Designing an antibody against a NifU N-terminal domain protein

The target is the NIF system FeS cluster assembly NifU N-terminal domain-containing protein from Holophagaceae: MLPSSIGFRLVPGNFSPMKGADLHGRAQEGGCGHALDLWLKVEDGRVAAGSYTTDGCESFVICGSLVAHLVRGRTLQEAAAMDVEDVLEALGDGDDASYHSAELAVDALRDALANPWPAPGPRP

The starting antibody Fv, with heavy (HC) and light (LC) chains each numbered sequentially, is: VH: EVQLQQSGAELVRPGASVKLSCTASGFTKTYGIVHWVKQRPEQGLEWIGRIYGRRGTTRYAPKFQDKATITADTSSNTAYLQLSSLTSEDTAVYYCTRGSLETFLPLNYWGQGTTLTVSS VL: DIQMTQTTSSLSASLGDRVTISCRASQDIGDRLNWYQQKPDGTVKLLIYYADNLASGVPSRFSGSGSGTDYSLTISNLEQEDIATYFCQQDLSKSRTFGGGTKLEIK

Computed backbone of the complex, before any changes:
């Protein structure tokens, strides 16, 4: 059973690929490290929804969920300005392990924003 | 036992500077994010800024950018708030606060507050 | 900066009452809203985080609700120890802001 404080950062349906996402990014640690994927839905120039997946440990799950949640409501420019310390502040504290997990999540976000090419599909 | 212990009350003259301290103990991690909050008598809480002790990086509310300087000494697990060019408007109680990764709670540890009085 | 407004600055109620304290943000803050209690001796305590999550050790008579720009703290079955000032605070922006506070007194 998850502690109640963790539950708000693990939004139901948030831990999955996003069907119909507008943006997708991925970050992976060097070597054989863990990876994190982030999907964003964009409406009227703002992030409407985010989801993520990771094969990493609990800290990567928490940071991925948190970034996917924190970007909601931000313009793409505001989302691009999000940094590791924004994630650490929302998490409540930071150490080397948390910093590393937050870096991966932020890197995935930046990858998503740098590659605005959605999956090919019919145009209206 | 997790604690944020703040320095004692200060009485200073207008125009001077003061440096308040906040020492963390009982935390499992030494490089946290420490926030400072101001409360004037019968007024609300005002966020001043914060420091990430590991890197020394700070952020300030716009109102406090020219008033406050936040620093940290990681060897003593202590954060500092320096206030300059003091006026009567700086008379307030100053709190330090931080969260904890163990509980994943924002700003759930608060110091006892330090009363600063700027005498006329 | 995101402005946080608590329009009720003070509130009187009787023991056992149910009271609701309101907080409004100047923009959608996506449930990034915390509630704090400040006792008369100055002690500050986190009550509610992310709009409706009860912090550890906080009595179940406290609850949070709301979304978007409008949030509320509800205290059911008011007790003497609930005499305090209650502040909301947003966590969306880099510059945190607090509401002006609602001082709760018991008749």
């Amino acid at each position: 059973m998850l502690p109640s404080s963790i539950g708000f950062r693990l939004v139901p349906g948030n831990f999955s690929p996003m069907k119909g996402a507008d943006l997708h990014g991925r970050a992976q640690e060097g070597g054989c490290g863990h990876a994190l994927d982030l999907w964003l839905k964009v409406e009227d120039g703002r992030v409407a929804a985010g989801s993520y997946t990771t094969d990493g440990c609990e800290s990567f799950v928490i940071c991925g969920s948190l970034v996917a949640h924190l970007v909601r409501g931000r313009t793409l420019q505001e989302a691009a300005a999000m940094d590791v310390e924004d994630v650490l502040e929302a998490l409540g504290d930071g150490d080397d392990a948390s910093y590393h997990s937050a870096e991966l999540a932020v890197d995935a976000l930046r990858d998503a924003l740098a590659n605005p090419w959605p999956a090919p599909g019919p145009r209206p | 036992e997790v604690q944020l212990q703040q320095s004692g009350a200060e009485l200073v003259r207008p125009g001077a500077s003061v440096k308040l301290s906040c020492t963390a103990s009982g935390f499992t991690k030494t490089y946290g994010i420490v926030h400072w909050v101001k409360q004037r008598p019968e007024q609300g809480l005002e966020w001043i800024g914060r420091i990430y002790g590991r890197r020394g990086t700070t952020r300030y509310a716009p109102k406090f950018q020219d008033k406050a300087t936040i620093t940290a000494d990681t060897s003593s697990n202590t954060a500092y708030l320096q206030l300059s060019s003091l006026t009567s408007e700086d008379t307030a109680v100053y709190y330090c606060t931080r969260g904890s990764l163990e509980t994943f709670l924002p700003l759930n540890y608060w110091g006892q507050g330090t009363t600063l009085t700027v005498s006329s | 900066d995101i402005q946080m407004t608590q329009t009720t600055s003070s509130l009187s109620a009787s023991l056992g009452d149910r009271v609701t304290i309101s907080c409004r943000a100047s923009q959608d803050i996506g449930d990034r809203l915390n509630w704090y209690q400040q006792k008369p001796d100055g002690t500050v305590k986190l009550l509610i985080y992310y709009a409706d999550n009860l912090a550890s050790g906080v009595p179940s008579r406290f609850s949070g609700s709301g979304s978007g720009t409008d949030y509320s703290l509800t205290i059911s079955n008011l007790e003497q120890e609930d005499i305090a000032t209650y502040f909301c605070q947003q966590d969306l922006s880099k510059s945190r802001t607090f509401g002006g506070g609602t001082k709760l007194e018991i008749k």

All structures and outcomes here are computed predictions, untested by experiment.

Problem 1. Would ordering HC R55I + LC L92K give a better predicted binder than the parent, the best design so far?

Solution. No, a far worse one. In the parent, HC R55 rests against target Y99 and the backbone of LC L92 hydrogen-bonds to target R74. The variant has no reliable pose. Lysine may be repelled by target R74, but either swap could be responsible.

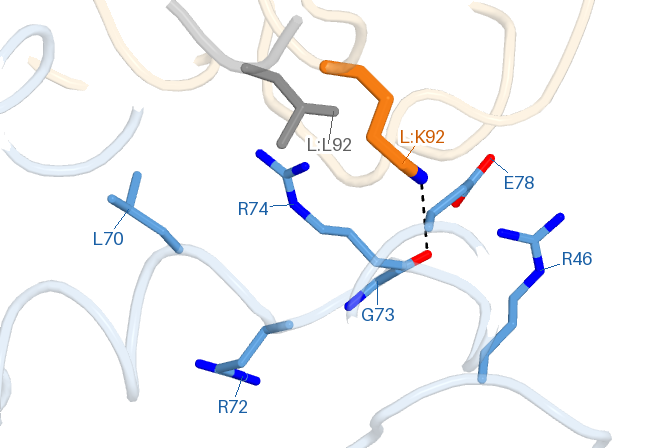
LC L92K near target L70, R72 and R74, with the old side chain gray, the new one orange and target residues blue. Throughout, dashed lines are the polar contacts of just the one model drawn; the text follows the consensus of the predictions, so the two can differ.

Problem 2. Would HC T57Y + HC F104Y + LC K94R be a stronger or weaker candidate in the model?

Solution. Much weaker, it seems. HC T57 hydrogen-bonds to target E85, LC K94 bonds to the backbone of target A81, and HC F104 grazes target F8 and R9. All three replacements are larger, so crowding is plausible, but no dependable pose remains to check.

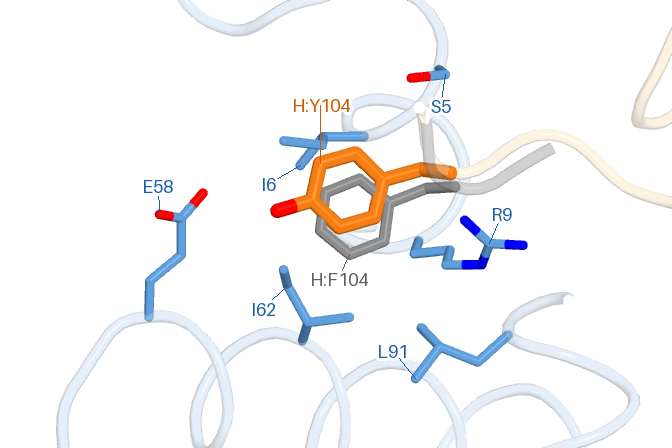
HC F104Y laid onto the parent's pose, near target I6, R9, I62 and L91.

Problem 3. Would HC G32R + HC Y52R + HC L101F be predicted to mature affinity?

Solution. No, predicted affinity erodes sharply, and the variant cannot be placed with confidence. HC Y52 packs against target E85, L88 and Y99, HC L101 meets target L91, and HC G32 brushes target D93 and G94. Arginines might seem suited to this acidic region, but shape may matter more.

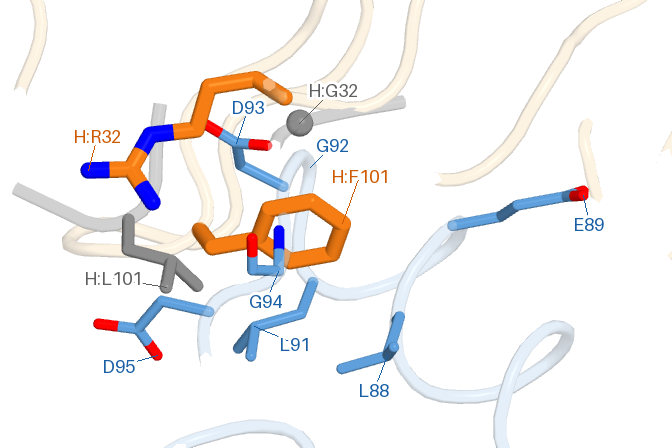
HC L101F and HC G32R laid onto the parent's pose, near target L91, G92, D93 and G94.

Problem 4. Would ordering HC R98L + LC Y50R give a better predicted binder?

Solution. No, a much worse one, with no convincing pose. Leucine cannot replace the salt bridge from HC R98 to target D93, and arginine removes the ring that LC Y50 lays against target H69. Either loss could explain the drop.

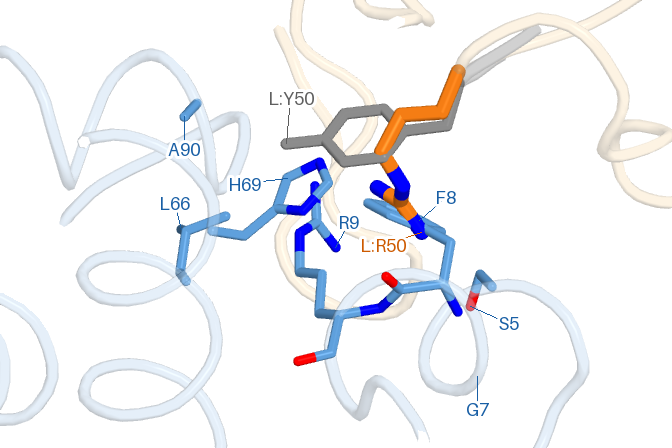
LC Y50R laid onto the parent's pose, near target R9, L66 and H69.

Problem 5. Would HC R54K + HC F104W + HC P106R be a stronger or weaker candidate in the model?

Solution. Far weaker, it seems. HC R54 forms a salt bridge with target D96, while HC F104 makes only glancing contact and HC P106 no lasting one. Lysine keeps the charge, so added bulk in CDR-H3 is a reasonable suspect, though the variant's pose is too uncertain to tell.

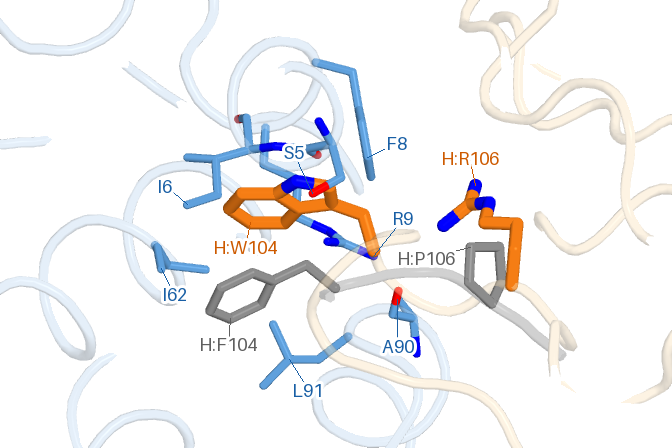
HC F104W and HC P106R laid onto the parent's pose, near target I6, F8, R9 and L91.

Problem 6. Would HC Y31N + LC L92D be predicted to mature affinity?

Solution. Yes, predicted affinity rises greatly, and this becomes the parent. LC D92 keeps the backbone hydrogen bond to target R74 and adds a salt bridge to it. HC Y31 only skimmed target D93 and G94, and asparagine makes no steady contact, but nearby HC I33 now packs against target D93. The new charge pair and a better-seated CDR-H1 may both contribute.

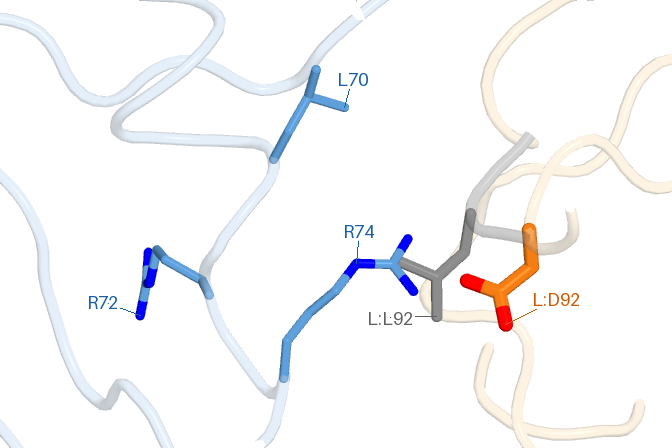
LC L92D near target L70, R72 and R74.

Problem 7. Would ordering HC R54S + HC R98G give a better predicted binder?

Solution. No, a far worse one that lacks a credible pose. HC R54 packs against target D95 and pairs with target D96, while HC R98 pairs with target D93. Serine and glycine have neither the charge nor the reach, which probably leaves this acidic loop poorly held.

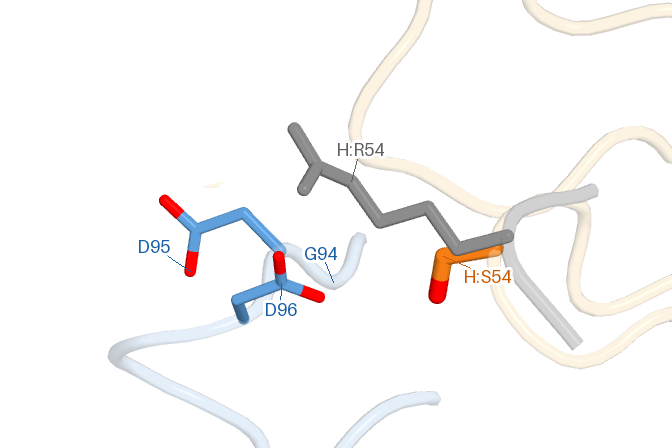
HC R54S laid onto the parent's pose, near target G94, D95 and D96.

Problem 8. Would HC I33F be a stronger or weaker candidate in the model?

Solution. Weaker, it seems. This CDR-H1 isoleucine packs against target L88, E89 and D93, and its backbone hydrogen-bonds to that aspartate. Phenylalanine keeps the first two and reaches target E85, but loses target D93. HC Y52 and HC L101 also leave target G94, and HC G99 loses its backbone bond to target G92. The larger ring appears to push the loop away.

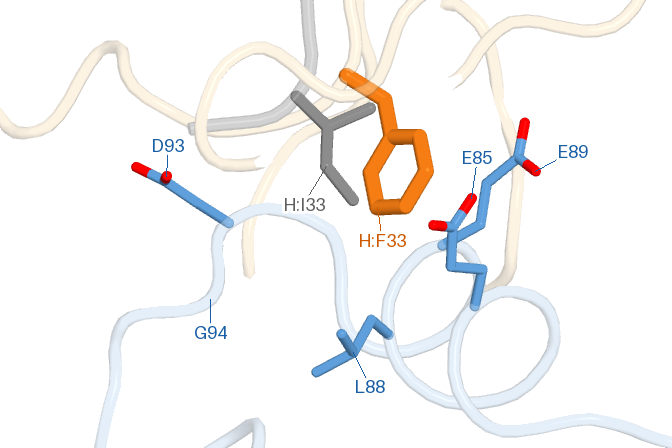
HC I33F near target E85, L88, E89, D93 and G94.

Problem 9. Would LC D92F be predicted to mature affinity?

Solution. Yes, predicted affinity improves, and the swap is carried forward. The salt bridge to target R74 goes, but the backbone bond stays and the ring packs against the arginine. Aromatic faces suit arginine's flat, charged tip, which may explain why a neutral residue beats an acid. Elsewhere, HC R50 gains packing with target E85, while HC L101 and HC F104 lose target S98 and I62, respectively.

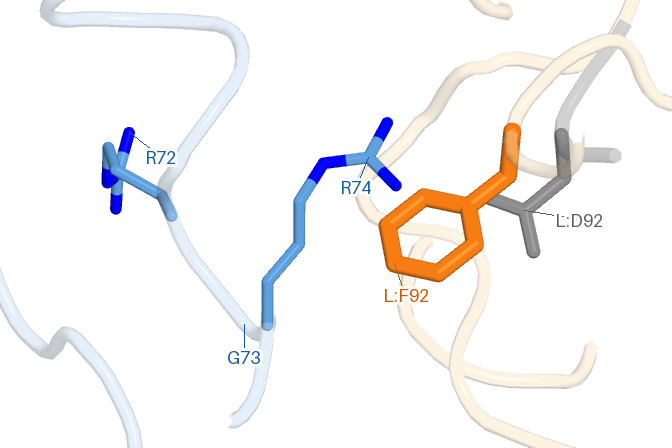
LC D92F near target R72, G73 and R74.

Problem 10. Would ordering HC G32K give a better predicted binder?

Solution. No, a much worse one. Glycine lies just within reach of target D93 and G94, yet lysine finds no steady partner. HC I33 loses its packing and backbone bond with target D93, and HC K29 its packing with target D95. New light-chain contacts with target H69 and A81 do not compensate. CDR-H1 probably needs glycine's small size or flexibility here.

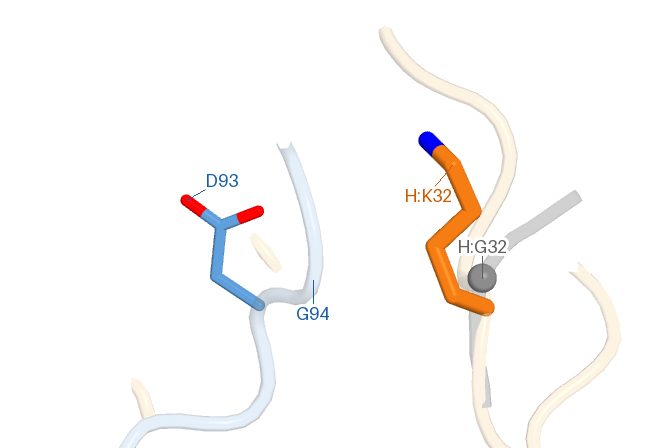
HC G32K near target D93 and G94.

Problem 11. Would LC G30P + LC Y49R + LC F92Y be a stronger or weaker candidate in the model?

Solution. Stronger, it seems, and all three swaps enter the parent. LC P30 packs against target R72, where glycine had no steady contact, and neighboring LC D31 gains a salt bridge to that arginine. Proline may be stiffening CDR-L1 in a useful shape. At framework position LC 49, arginine trades tyrosine's contacts with target S5 for a hydrogen bond to the backbone of target A90. LC Y92 retains its hold on target R74 and adds a bond to the backbone of target G73. This round alone cannot divide the credit.

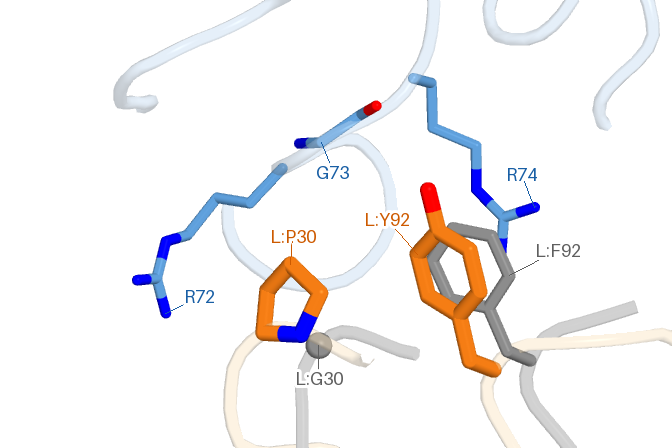
LC F92Y and LC G30P near target R72, G73 and R74.

Problem 12. Would HC R50Y + LC Y50H + LC Y92G be predicted to mature affinity?

Solution. No, predicted affinity falls steeply, and no trustworthy pose emerges. Tyrosine cannot make the salt bridges from HC R50 to target E85 and E89. Histidine shrinks the ring against target H69, and glycine removes the one against target R74. Any of these could be costly.

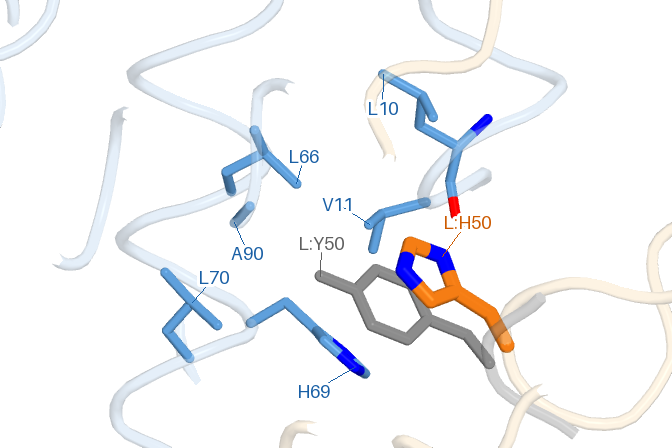
LC Y50H laid onto the parent's pose, near target L66, H69 and L70.

Problem 13. Would ordering LC R49K + LC S56Y + LC Y92F give a better predicted binder?

Solution. No, about an equivalent one, so the parent stays. LC K49 bonds to the backbone of target A90 just as arginine does, and LC 56 has no steady contact with either side chain. LC F92 still holds target R74 and packs against target G73 instead of bonding to it. HC P106 loses touch with target G92, at no evident net cost.

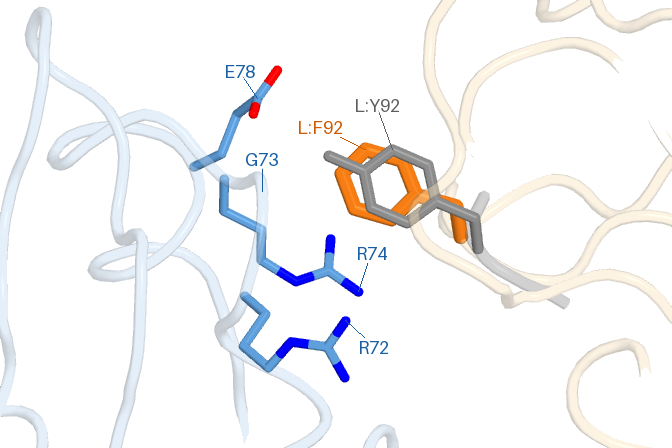
LC Y92F near target R72, G73, R74 and E78.

Problem 14. Would HC G99N be a stronger or weaker candidate in the model?

Solution. Far weaker, it seems. This CDR-H3 glycine makes a backbone-to-backbone hydrogen bond with target G92, whereas asparagine merely packs there. HC I33 also loses target D93, and HC R55 gives up a hydrogen bond to target Y99 while gaining a salt bridge to target D96. The close approach of the two backbones probably leaves no room for a side chain.

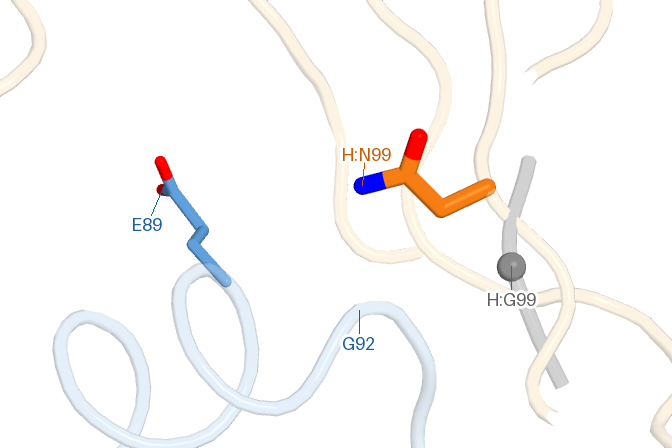
HC G99N near target E89 and G92.

Problem 15. Would HC P106A + LC S56T be predicted to mature affinity?

Solution. No, predicted affinity stays about flat, and neither swap is kept. Alanine loses proline's packing against target G92, and LC 56 remains uninvolved. The pose shifts: HC I33 releases target D93 and HC R55 loses its bond to target Y99, but HC K29 picks up target D93 and S98, and HC R98 bonds to the backbone of target G92. Gains and losses seem to cancel.

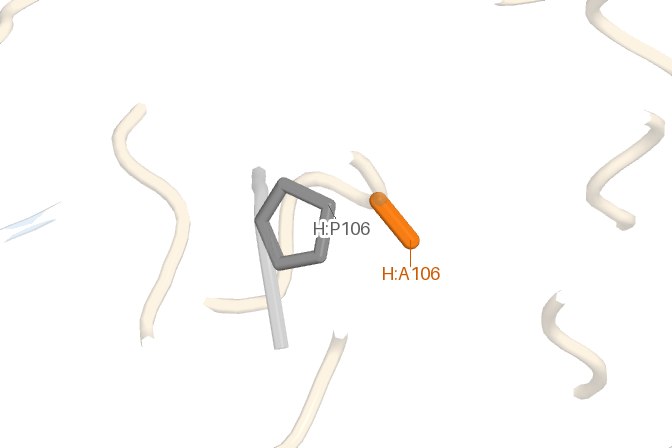
HC P106A, with the old binder laid onto the new pose and no target residue near enough to draw.

Problem 16. Would ordering LC Y92F give a better predicted binder?

Solution. No, a roughly equivalent one, so tyrosine stays. Removing the hydroxyl exchanges the hydrogen bond to target G73 for packing, and the contacts with target R74 persist. The ring therefore seems to be what counts, suggesting that the gain in round 11 came from LC G30P, LC Y49R or both.

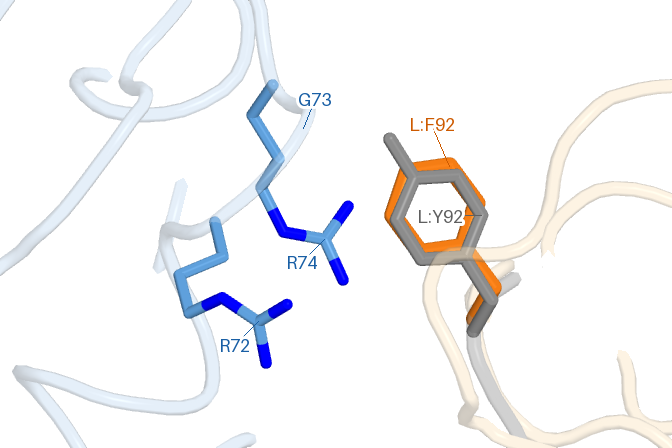
LC Y92F near target R72, G73 and R74.

Problem 17. Would HC Y52F + HC L101F be a stronger or weaker candidate in the model?

Solution. Weaker, it seems. HC F52 keeps target E85 and L88 but loses tyrosine's packing with target G94 and Y99 and its hydrogen bond to the backbone of target D95. HC L101 lies along target D93, G94, D95 and S98, whereas phenylalanine retains only the serine. The backbone bonds from HC I33 and HC G99 vanish too, and new packing of HC H35 against target E89 does not make up for this. The missing hydroxyl, the bulkier ring or both may unseat the loop.

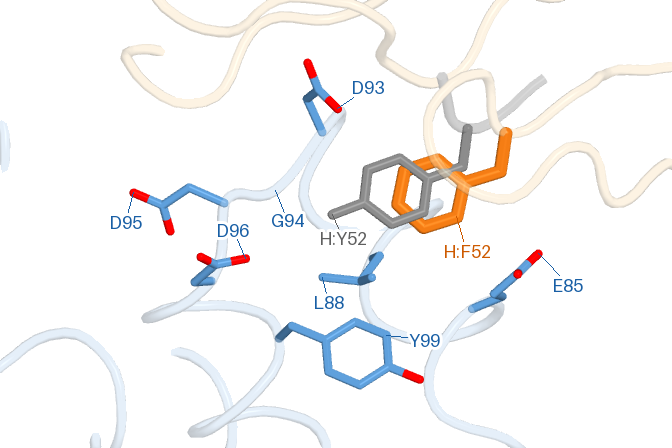
HC Y52F near target E85, L88, G94, D95 and Y99.

The best design is the one from round 11, which differs from the start by HC Y31N + LC G30P + LC Y49R + LC L92Y. It is predicted to bind far better than the start, with a confidently modelled interface: VH: EVQLQQSGAELVRPGASVKLSCTASGFTKTNGIVHWVKQRPEQGLEWIGRIYGRRGTTRYAPKFQDKATITADTSSNTAYLQLSSLTSEDTAVYYCTRGSLETFLPLNYWGQGTTLTVSS VL: DIQMTQTTSSLSASLGDRVTISCRASQDIPDRLNWYQQKPDGTVKLLIRYADNLASGVPSRFSGSGSGTDYSLTISNLEQEDIATYFCQQDYSKSRTFGGGTKLEIK

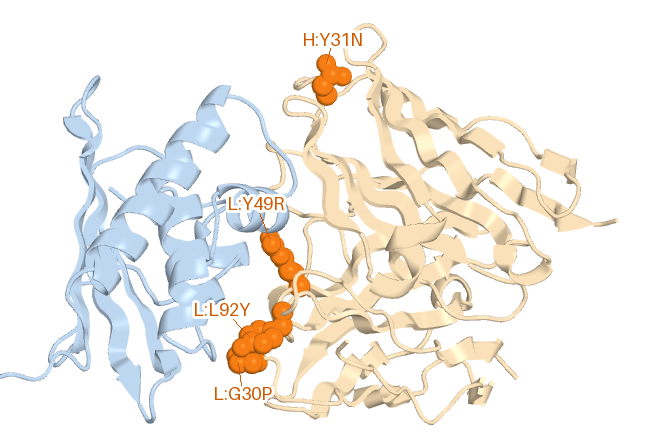
The final complex, with the target pale blue, the binder pale orange and side chains that differ from the start as orange spheres.

The predictions favor a binder that meets this target's acids with positive side chains. HC R50, HC R59, LC K94 and LC R96 together cover target D83, E85, D86 and E89, while HC R98, HC K29 and HC R54 pair with target D93, D95 and D96, respectively. The evidence for keeping them comes from modelled contacts and combined swaps, so their individual worth is uncertain.

Along the target's G92 to D95 loop, the predictions favor a close fit: glycine at HC 32 and HC 99, a compact isoleucine at HC 33, and probably tyrosine at HC 52 and leucine at HC 101. On the light chain, they favor an aromatic ring at LC 92 against target R74, with phenylalanine and tyrosine doing about equally well. They also favor the combination of proline at LC 30, beside target R72, and arginine or apparently lysine at LC 49, reaching the backbone of target A90. LC 56 seems to offer little.

The changes to avoid, by these predictions, are extra bulk against the acidic loop, even when positively charged, and removal of the arginines that already have acidic partners.